# Fitting a minibinder to flounder interleukin-6

A phenylalanine on a helix of interleukin-6 from the olive flounder, Paralichthys olivaceus, offers its ring to a 71-residue minibinder. Around it lie other aromatic side chains and polar loops. The structures and all effects on binding described here are a prediction model's plausible guesses, not measurements.

Target sequence: APVEYEPTDSPAGDFSGEEQEVTPDLLSASPVWDLIIGVTAHHQKEFEDEFQQEVKYRFLNHYKLSSLPADCPSANFSKEACLQRLAEGLHTYMVLFKHVEKEYPSSSILLHARYHSGALIGLIKEKMRNPGQVTVPTSRQEQQLLQDMDNPSTFHRKMTAHNILRQLHNFLRNGKVAIRKREMPKQKRRKDDGIIPPIHPSYQMT

Starting binder: MKSVKEMVEISKEFLKNNPELFTDLGKEQLKDLISFAEKGEVKKIELNKKKGKIKFYFKDGHIPRVRFKVN

Co-folded model of the target and the binder:
Amino acid sequence: APVEYEPTDSPAGDFSGEEQEVTPDLLSASPVWDLIIGVTAHHQKEFEDEFQQEVKYRFLNHYKLSSLPADCPSANFSKEACLQRLAEGLHTYMVLFKHVEKEYPSSSILLHARYHSGALIGLIKEKMRNPGQVTVPTSRQEQQLLQDMDNPSTFHRKMTAHNILRQLHNFLRNGKVAIRKREMPKQKRRKDDGIIPPIHPSYQMT
Amino acid sequence: MKSVKEMVEISKEFLKNNPELFTDLGKEQLKDLISFAEKGEVKKIELNKKKGKIKFYFKDGHIPRVRFKVN
């Protein structure tokens, strides 16, 4: 039988404890982040195996990609806006995966990255107040993105494919940090506010 | 000592006259590196026919190379 996976390792049956702090499931704690981040990180080994005699990995910096999703800013950007940016960015990478597939049609990195990106989009939307505001590229936008990545040089297209994976890896690492910062309650730092414990610590959730 | 511009033309002519010495991917790599040199990102190009290498010394310190056959 399918079992609902909730993080329910907390003891059930605390009948009289006053310390019933319910910690919400944090998006940044989902293992999907680490699965995608880990999978995309492996692209560097594949790059080095193929190109180590010709170029170093950091040479990819010369193959700048101008159409990539922006990260969440560290400040002045709400949690909801950050979630929307992350989901929309992942939708953009789902389009860019078509370029990667063209150049590396049997890539297991791509197969897993595509699967886990879809799962992560779903998890992001579950945490949004307004998930319907997440836009996806139109067909015309998709065509423009792929045209911008194309090049008659096979070497150039392979560098572009690896740079897409590298930038996705960075996008995800930065996104996980940005969401984690927004999920952690900000502790009061007033040194003189005569702290009075809450009578009902109703929740430290969100 | 030849300029980067002169070495770009030498590299283009070398590929044109000796395509069989390069892999297909190596030809495309060389075309990319020449393009970077034409954009001003390269400070020195070194063709070593004895060792079968063309090295592109980028201004930021990278030195990618294109290998070709020697006999």
């Amino acid at each position: 039988a399918p079992v609902e996976y909730e993080p329910t390792d907390s003891p059930a049956g605390d009948f009289s404890g006053e310390e019933q702090e319910v910690t919400p499931d944090l998006l940044s704690a989902s293992p999907v982040w680490d699965l995608i981040i880990g999978v995309t990180a492996h692209h560097q080994k594949e790059f080095e195996d193929e190109f180590q005699q010709e170029v170093k990995y950091r040479f990819l910096n010369h193959y700048k990609l101008s159409s990539l999703p922006a990260d969440c800013p560290s400040a002045n950007f709400s949690k909801e806006a950050c979630l929307q940016r992350l989901a929309e960015g992942l939708h953009t990478y789902m389009v860019l995966f078509k370029h990667v597939e063209k150049e590396y049609p049997s890539s297991s990195i791509l197969l897993h990255a595509r699967y886990h990106s879809g799962a992560l989009i779903g998890l992001i939307k579950e945490k949004m107040r307004n998930p319907g505001q997440v836009t996806v590229p139109t067909s015309r936008q998709e065509q423009q993105l792929l045209q911008d990545m194309d090049n008659p040089s096979t070497f150039h297209r392979k560098m572009t494919a690896h740079n897409i994976l590298r930038q996705l890896h960075n996008f995800l690492r930065n996104g996980k940090v940005a969401i984690r910062k927004r999920e952690m309650p900000k502790q009061k730092r007033r040194k003189d506010d005569g702290i009075i414990p809450p009578i009902h610590p109703s929740y430290q959730m969100t | 000592m030849k300029s980067v511009k002169e070495m770009v033309e030498i590299s283009k002519e070398f590929l044109k006259n000796n395509p069989e010495l390069f892999t297909d991917l190596g030809k495309e790599q060389l075309k990319d590196l020449i393009s970077f040199a034409e954009k001003g990102e390269v400070k020195k190009i070194e063709l070593n026919k004895k060792k079968g290498k063309i090295k592109f010394y980028f201004k930021d310190g990278h030195i990618p190379r294109v290998r070709f056959k020697v006999n």

The binder's second helix surrounds that ring, target F155, with L25, Q29 and D32. Binder L33, F36 and F58 cover a neighbouring patch formed by target F59, H62 and Y63, while the third strand meets the target loop carrying Q53 and E54. Each trial edits the baseline, meaning the best design so far.

## Trial 1: D32G + R65T

What happens when D32G removes a side chain from the second helix and R65T shortens one on the third strand? The design ranks about the same, and the baseline stays.

Glycine gives up the aspartate's hydrogen bonds to target Y63 and S153. Threonine loses the bond to target Q53 but keeps the backbone pairing with target E54, which needs no particular side chain. Binder L25 and E28 find new partners, which may offset the losses.

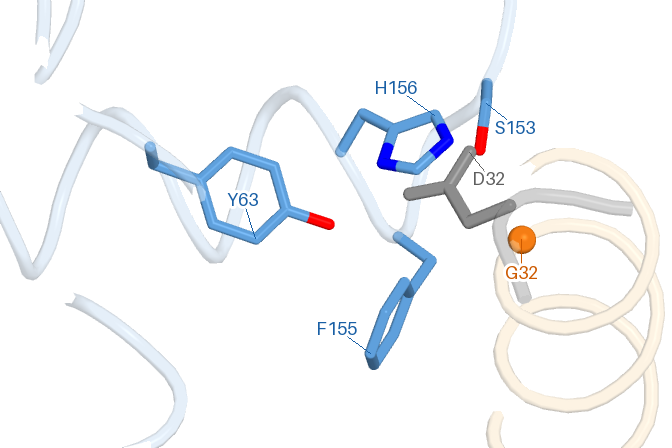
D32G, with the old side chain in gray, the new residue in orange and target Y63, S153, F155 and H156 in blue. Each close-up shows one of several predicted models, with close polar atoms joined by dashes; only those that persist from model to model count as bonds in the text.

## Trial 2: L25N + D32Y

How does the second helix fare with an amide from L25N and a ring from D32Y? It ranks far worse, and the binder can no longer be placed reliably.

In the baseline, binder L25 rests against target T154 and F155. Asparagine offers less nonpolar surface there, and tyrosine may crowd the space that binder D32 occupies. Either edit could be responsible.

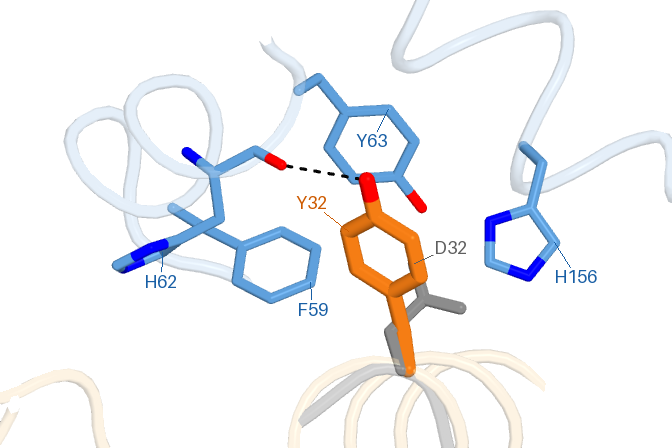
D32Y, with the old binder overlaid on the new pose beside target F59, H62, Y63 and H156.

## Trial 3: L25V + Q29N

What if L25V + Q29N keeps the chemistry of two helix residues but shortens each? The result ranks worse.

Valine meets target F51 and E54 instead of T154 and F155. Asparagine still touches target F155 but no longer reaches E54. Farther away, binder E41 and D60 lose their hydrogen bonds to target H62, suggesting that a small change in reach can unsettle the wider interface.

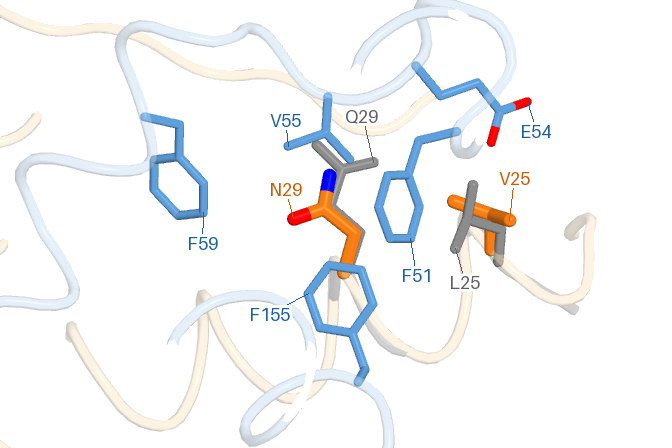
L25V + Q29N, with the old binder overlaid on the new pose near target F51, E54, V55, F59 and F155.

## Trial 4: D32E + H62P

Where does the design land when D32E lengthens the helix acid and H62P puts proline in a binder loop? It ranks better, and both edits enter the baseline.

Glutamate keeps the hydrogen bonds to target Y63 and S153, adds one to H156, and lies against the rings of Y63, F155 and H156. Binder E28 gains hydrogen bonds to target T154. Proline touches target R58 and F59 as histidine did, and may stiffen the loop. Reach and rigidity could both contribute.

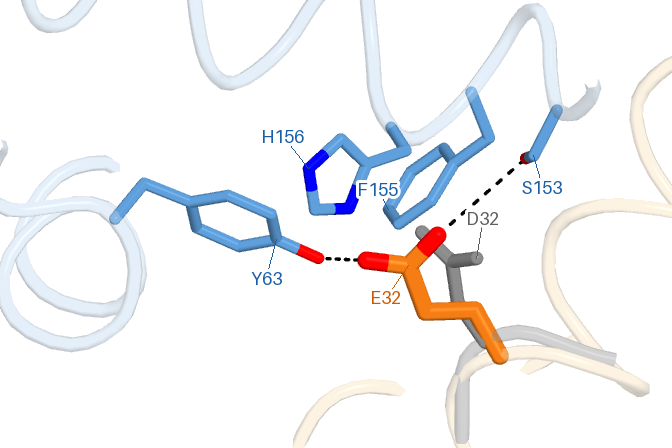
D32E among target Y63, S153, F155 and H156.

## Trial 5: E28Y + P64H

What comes of two aromatic edits, E28Y in the helix and P64H in the loop? This pair ranks worse.

Tyrosine leans on target F155 but forfeits the glutamate's hydrogen bonds to the backbone of target T154 and F155. Histidine adds contacts with target R58 and H62, and the binder shifts. The gains in the loop apparently fail to repay the losses along the helix.

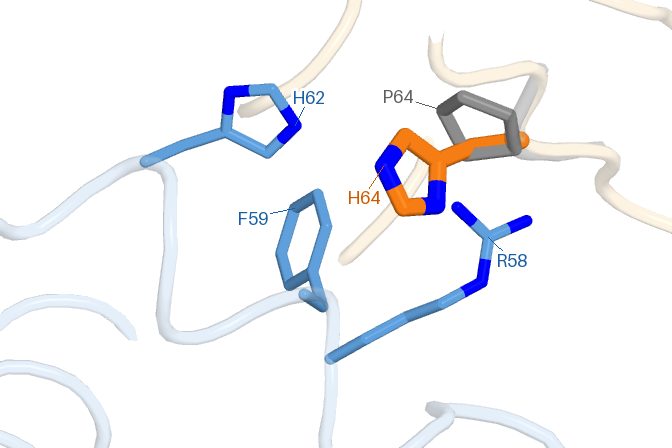
P64H, with the old binder overlaid on the new pose beside target R58, F59 and H62.

## Trial 6: L25T + Q29E

How does a more polar helix, made by L25T + Q29E, compare? It ranks worse than the baseline.

Threonine only grazes the target around T154, giving up the leucine's contact with target F155, while glutamate still meets that ring. The binder moves, and its E28 loses hydrogen bonds to target T154. Less nonpolar cover is a plausible cause, though the added charge may also matter.

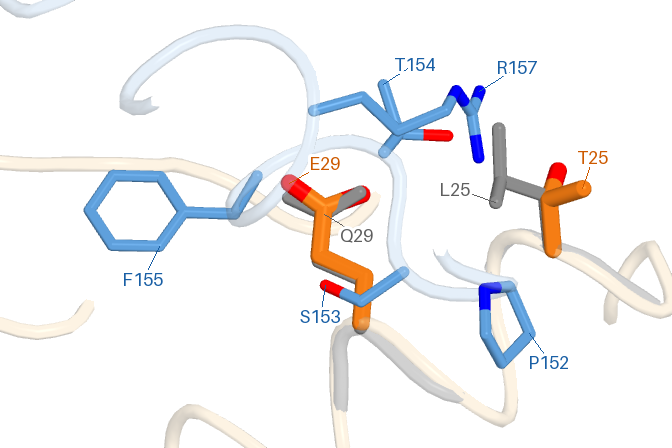
L25T + Q29E, with the old binder overlaid on the new pose near target P152, S153, T154, F155 and R157.

## Trial 7: E32A + R65H

What follows when E32A trims the helix acid and R65H puts a ring on the third strand? The design ranks far worse, with no dependable placement on the target.

Alanine cannot make the glutamate's hydrogen bonds to target Y63, S153 and H156, and histidine lacks the arginine's reach along target Q53 and E54. Yet glycine and threonine at these positions are tolerated in trial 1, so lost reach alone is an incomplete explanation.

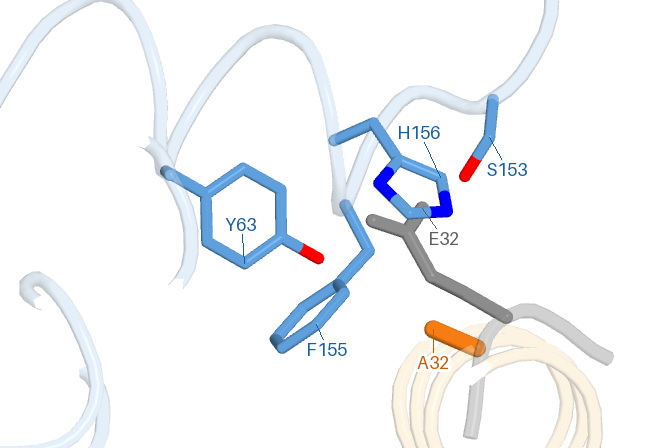
E32A beside target Y63, S153, F155 and H156.

## Trial 8: E32W + E41Q

What is the effect of replacing two acids, through E32W in the helix and E41Q in a loop? The variant ranks far worse, and its position becomes uncertain.

Tryptophan may be too bulky for the glutamate's place among target Y63, F155 and H156. Glutamine removes the charge from a hydrogen-bond partner of target H62. The two effects cannot be separated here.

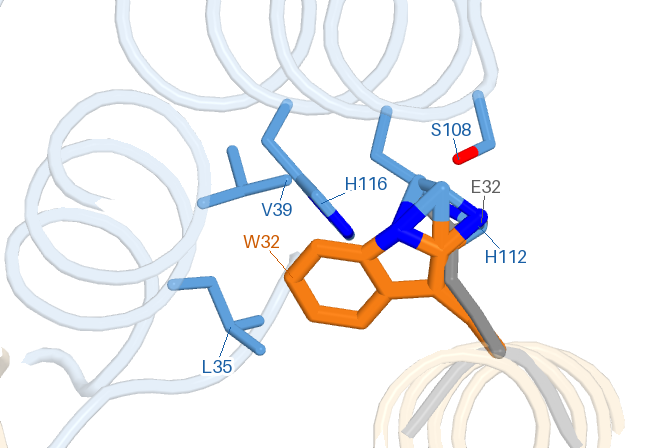
E32W, with the old binder overlaid on the new pose and target L35, V39, S108, H112 and H116 drawn.

## Trial 9: F58V + I63Y

How does the binder respond when F58V takes a ring from the second strand and I63Y adds one to the following loop? It ranks far worse, and no trustworthy complex emerges.

Binder F58 lies against target F59 and H62, a span that valine probably cannot cover. Binder I63 only brushes target E54, so any harm from tyrosine might come through the binder's own fold.

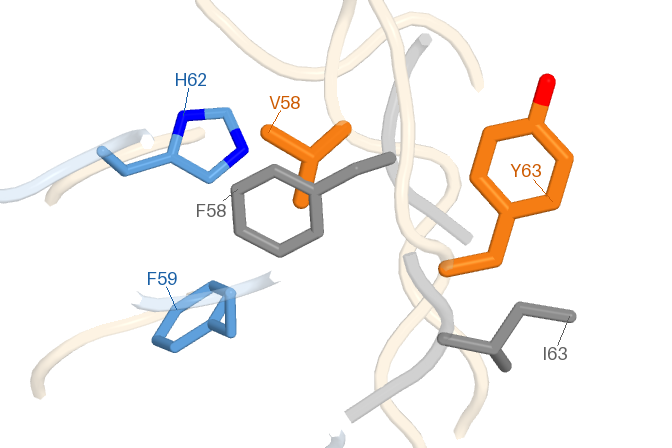
F58V + I63Y with target F59 and H62.

## Trial 10: Q29K + E32D

What happens when Q29K brings a positive charge to the helix and E32D restores the shorter acid? This design ranks better and becomes the baseline.

Lysine lies against target F155 as glutamine did, and binder L25 gains contact with target K158. Aspartate keeps the hydrogen bond to target Y63 but loses those to S153 and H156. These contacts do not readily explain the gain, although lysine may suit the negative charge of nearby target E54.

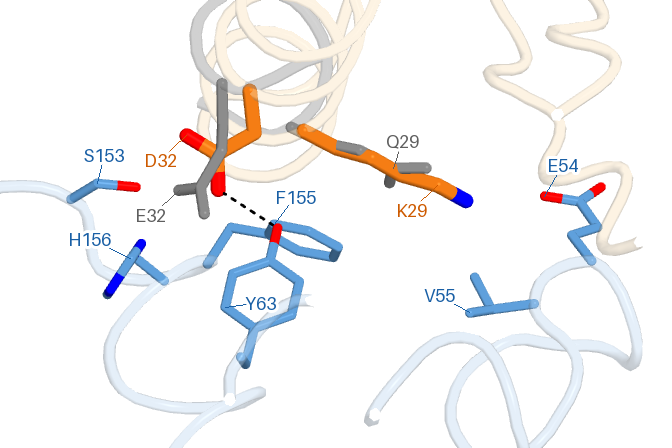
Q29K + E32D among target E54, V55, Y63, S153, F155 and H156.

## Trial 11: F58L + R65T

How do smaller side chains on two strands, F58L + R65T, work out? Together they rank far worse.

Leucine retains contact with target H62 but loses F59. Threonine scarcely reaches target E54, the backbone pairing there disappears, and the binder shifts. Since R65T is tolerated in trial 1, suspicion falls on the missing ring, though that trial has a different baseline and partner edit.

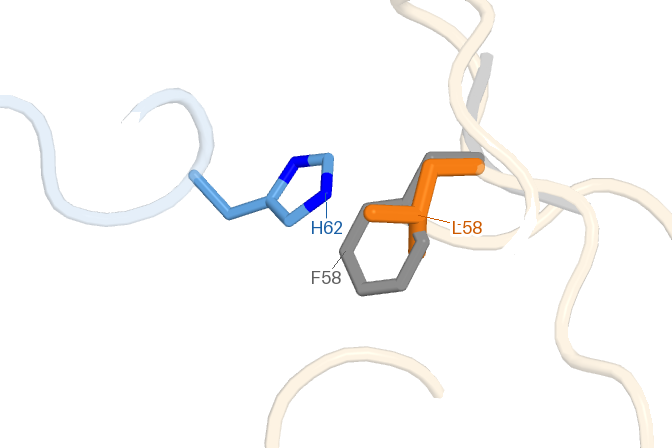
F58L, with the old binder overlaid on the new pose beside target H62.

## Trial 12: K29F + P64V

What do the hydrophobic edits K29F in the helix and P64V in the loop bring? They leave the design ranking far worse.

Phenylalanine reaches target V55 and F59 as well as F155, and valine keeps the proline's contact with target F59. However, binder L25 comes away from target T154, F155 and K158. The new ring may displace its neighbour, or the loop may miss the proline's rigidity.

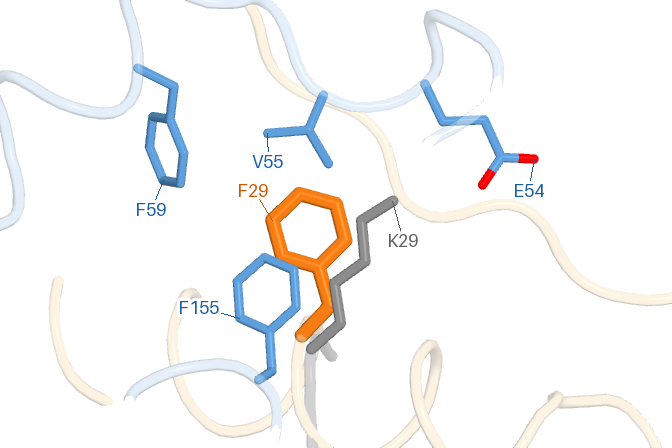
K29F near target E54, V55, F59 and F155.

## Trial 13: F36Y + R65M

What if F36Y adds a hydroxyl on the helix while R65M removes a charge from the third strand? The pair ranks far worse.

Tyrosine gains a hydrogen bond to the backbone of target H62 but loses touch with target F59. Methionine preserves the arginine's contacts with target E54, without its complementary charge. Both changes could hurt, but the contacts alter little for so large a drop.

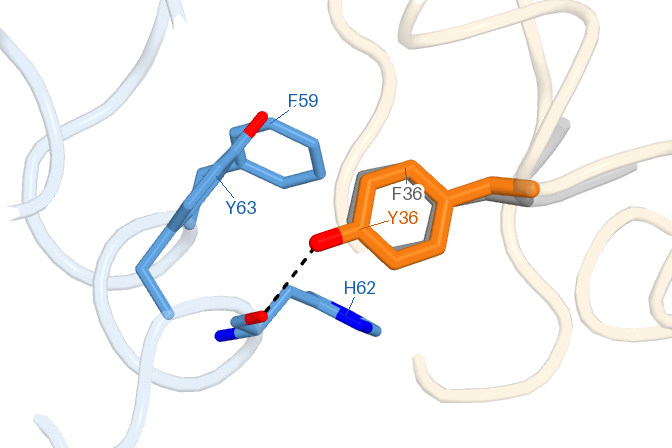
F36Y against target F59, H62 and Y63.

## Trial 14: F36I + P62I

How does isoleucine serve in both helix and loop, as F36I + P62I? The design ranks far worse.

Binder F36 spans target F59, H62 and Y63, whereas isoleucine reaches only F59. In the loop, the other isoleucine keeps the proline's contacts with target R58 and F59. Reduced cover of the aromatic patch is the more visible explanation, though a looser loop is also possible.

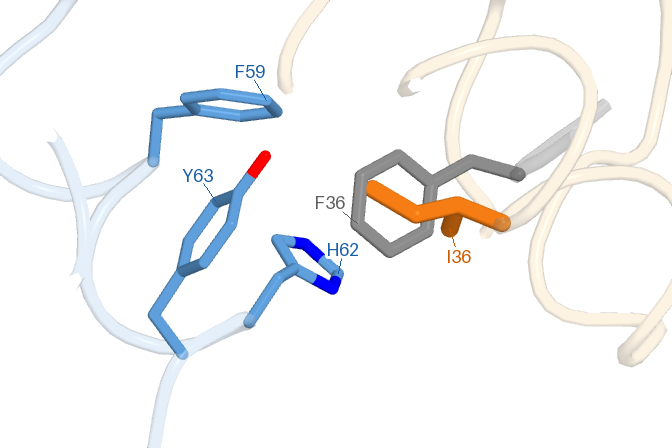
F36I with target F59, H62 and Y63.

## Trial 15: S11N + L25S

What results from S11N in the first helix and L25S in the second? The binder ranks far worse and has no clear place on the target.

Binder S11 makes no consistent target contact, while L25 touches target T154, F155 and K158. Small, polar serine probably cannot replace that leucine, although asparagine might separately disturb the fold.

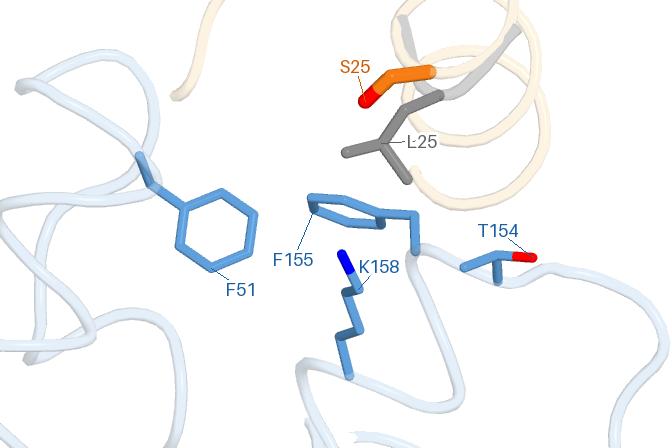
L25S near target F51, T154, F155 and K158.

## Trial 16: E28Q + K29M

What changes when E28Q + K29M neutralizes adjacent charges on the helix? The ranking holds about level, so neither edit is kept.

Glutamine loses the hydrogen bonds to the backbone of target T154 and F155. Methionine touches target E54 as well as F155, and binder D32 regains its bond to target S153. These changes may balance, suggesting that the E28 bonds are not indispensable.

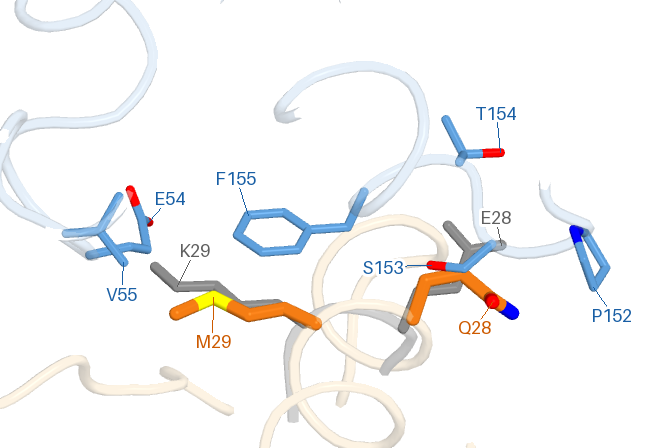
E28Q + K29M among target E54, V55, P152, S153, T154 and F155.

## Trial 17: D32E + L33F

How does the helix do when D32E + L33F enlarges two neighbours? It ranks better, and both edits are carried forward.

Glutamate keeps the hydrogen bond to target Y63, recovers the one to H156, and rests against both rings as well as F155. Phenylalanine bridges target F59 and F155, where leucine touched only F59. The pair seems to fill the aromatic site more completely, though neither edit is tested alone.

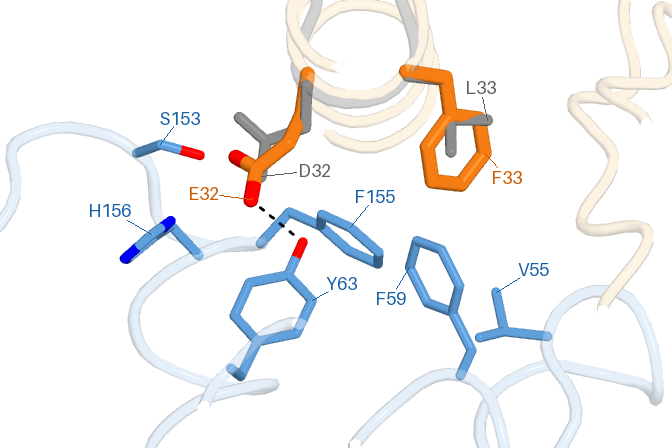
D32E + L33F among target V55, F59, Y63, S153, F155 and H156.

## The final design: Q29K + D32E + L33F + H62P

The design from trial 17 is the best overall. It ranks far better than the start, and its interface is predicted with confidence.

Final binder: MKSVKEMVEISKEFLKNNPELFTDLGKEKLKEFISFAEKGEVKKIELNKKKGKIKFYFKDGPIPRVRFKVN

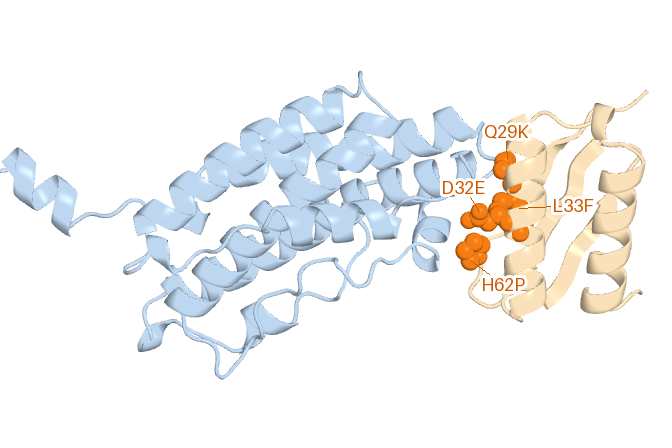
The whole final complex, with the target in pale blue, the binder in pale orange and side chains that differ from the start as orange spheres.

## What this target wants from a binder

The predictions favor an aromatic centre. Binder F33 links target F59 and F155, while binder F36 and F58 cover the patch of target F59, H62 and Y63. Prolines at binder positions 62 and 64 complete the cover of target F59. Beside target F155, the favored binder residues are leucine at 25 and a long, flexible side chain at 29, where the final lysine also forms a salt bridge with target E54.

Around this centre, the predictions favor polar partners. An acid at binder position 32 bonds to target Y63, and both aspartate and glutamate appear in improved designs. Binder E28 meets the target backbone at T154 and F155, and binder E41 and D60 bond to target H62. On the third strand, R65 pairs with the backbone of target E54 while R67 forms a salt bridge with its side chain.

Because the edits come in pairs, the cautions are inferences. The predictions argue against smaller or polar residues at binder position 25, bulky rings at 28, 29 or 32, replacing the prolines at 62 and 64, and giving up phenylalanine at 36 or 58.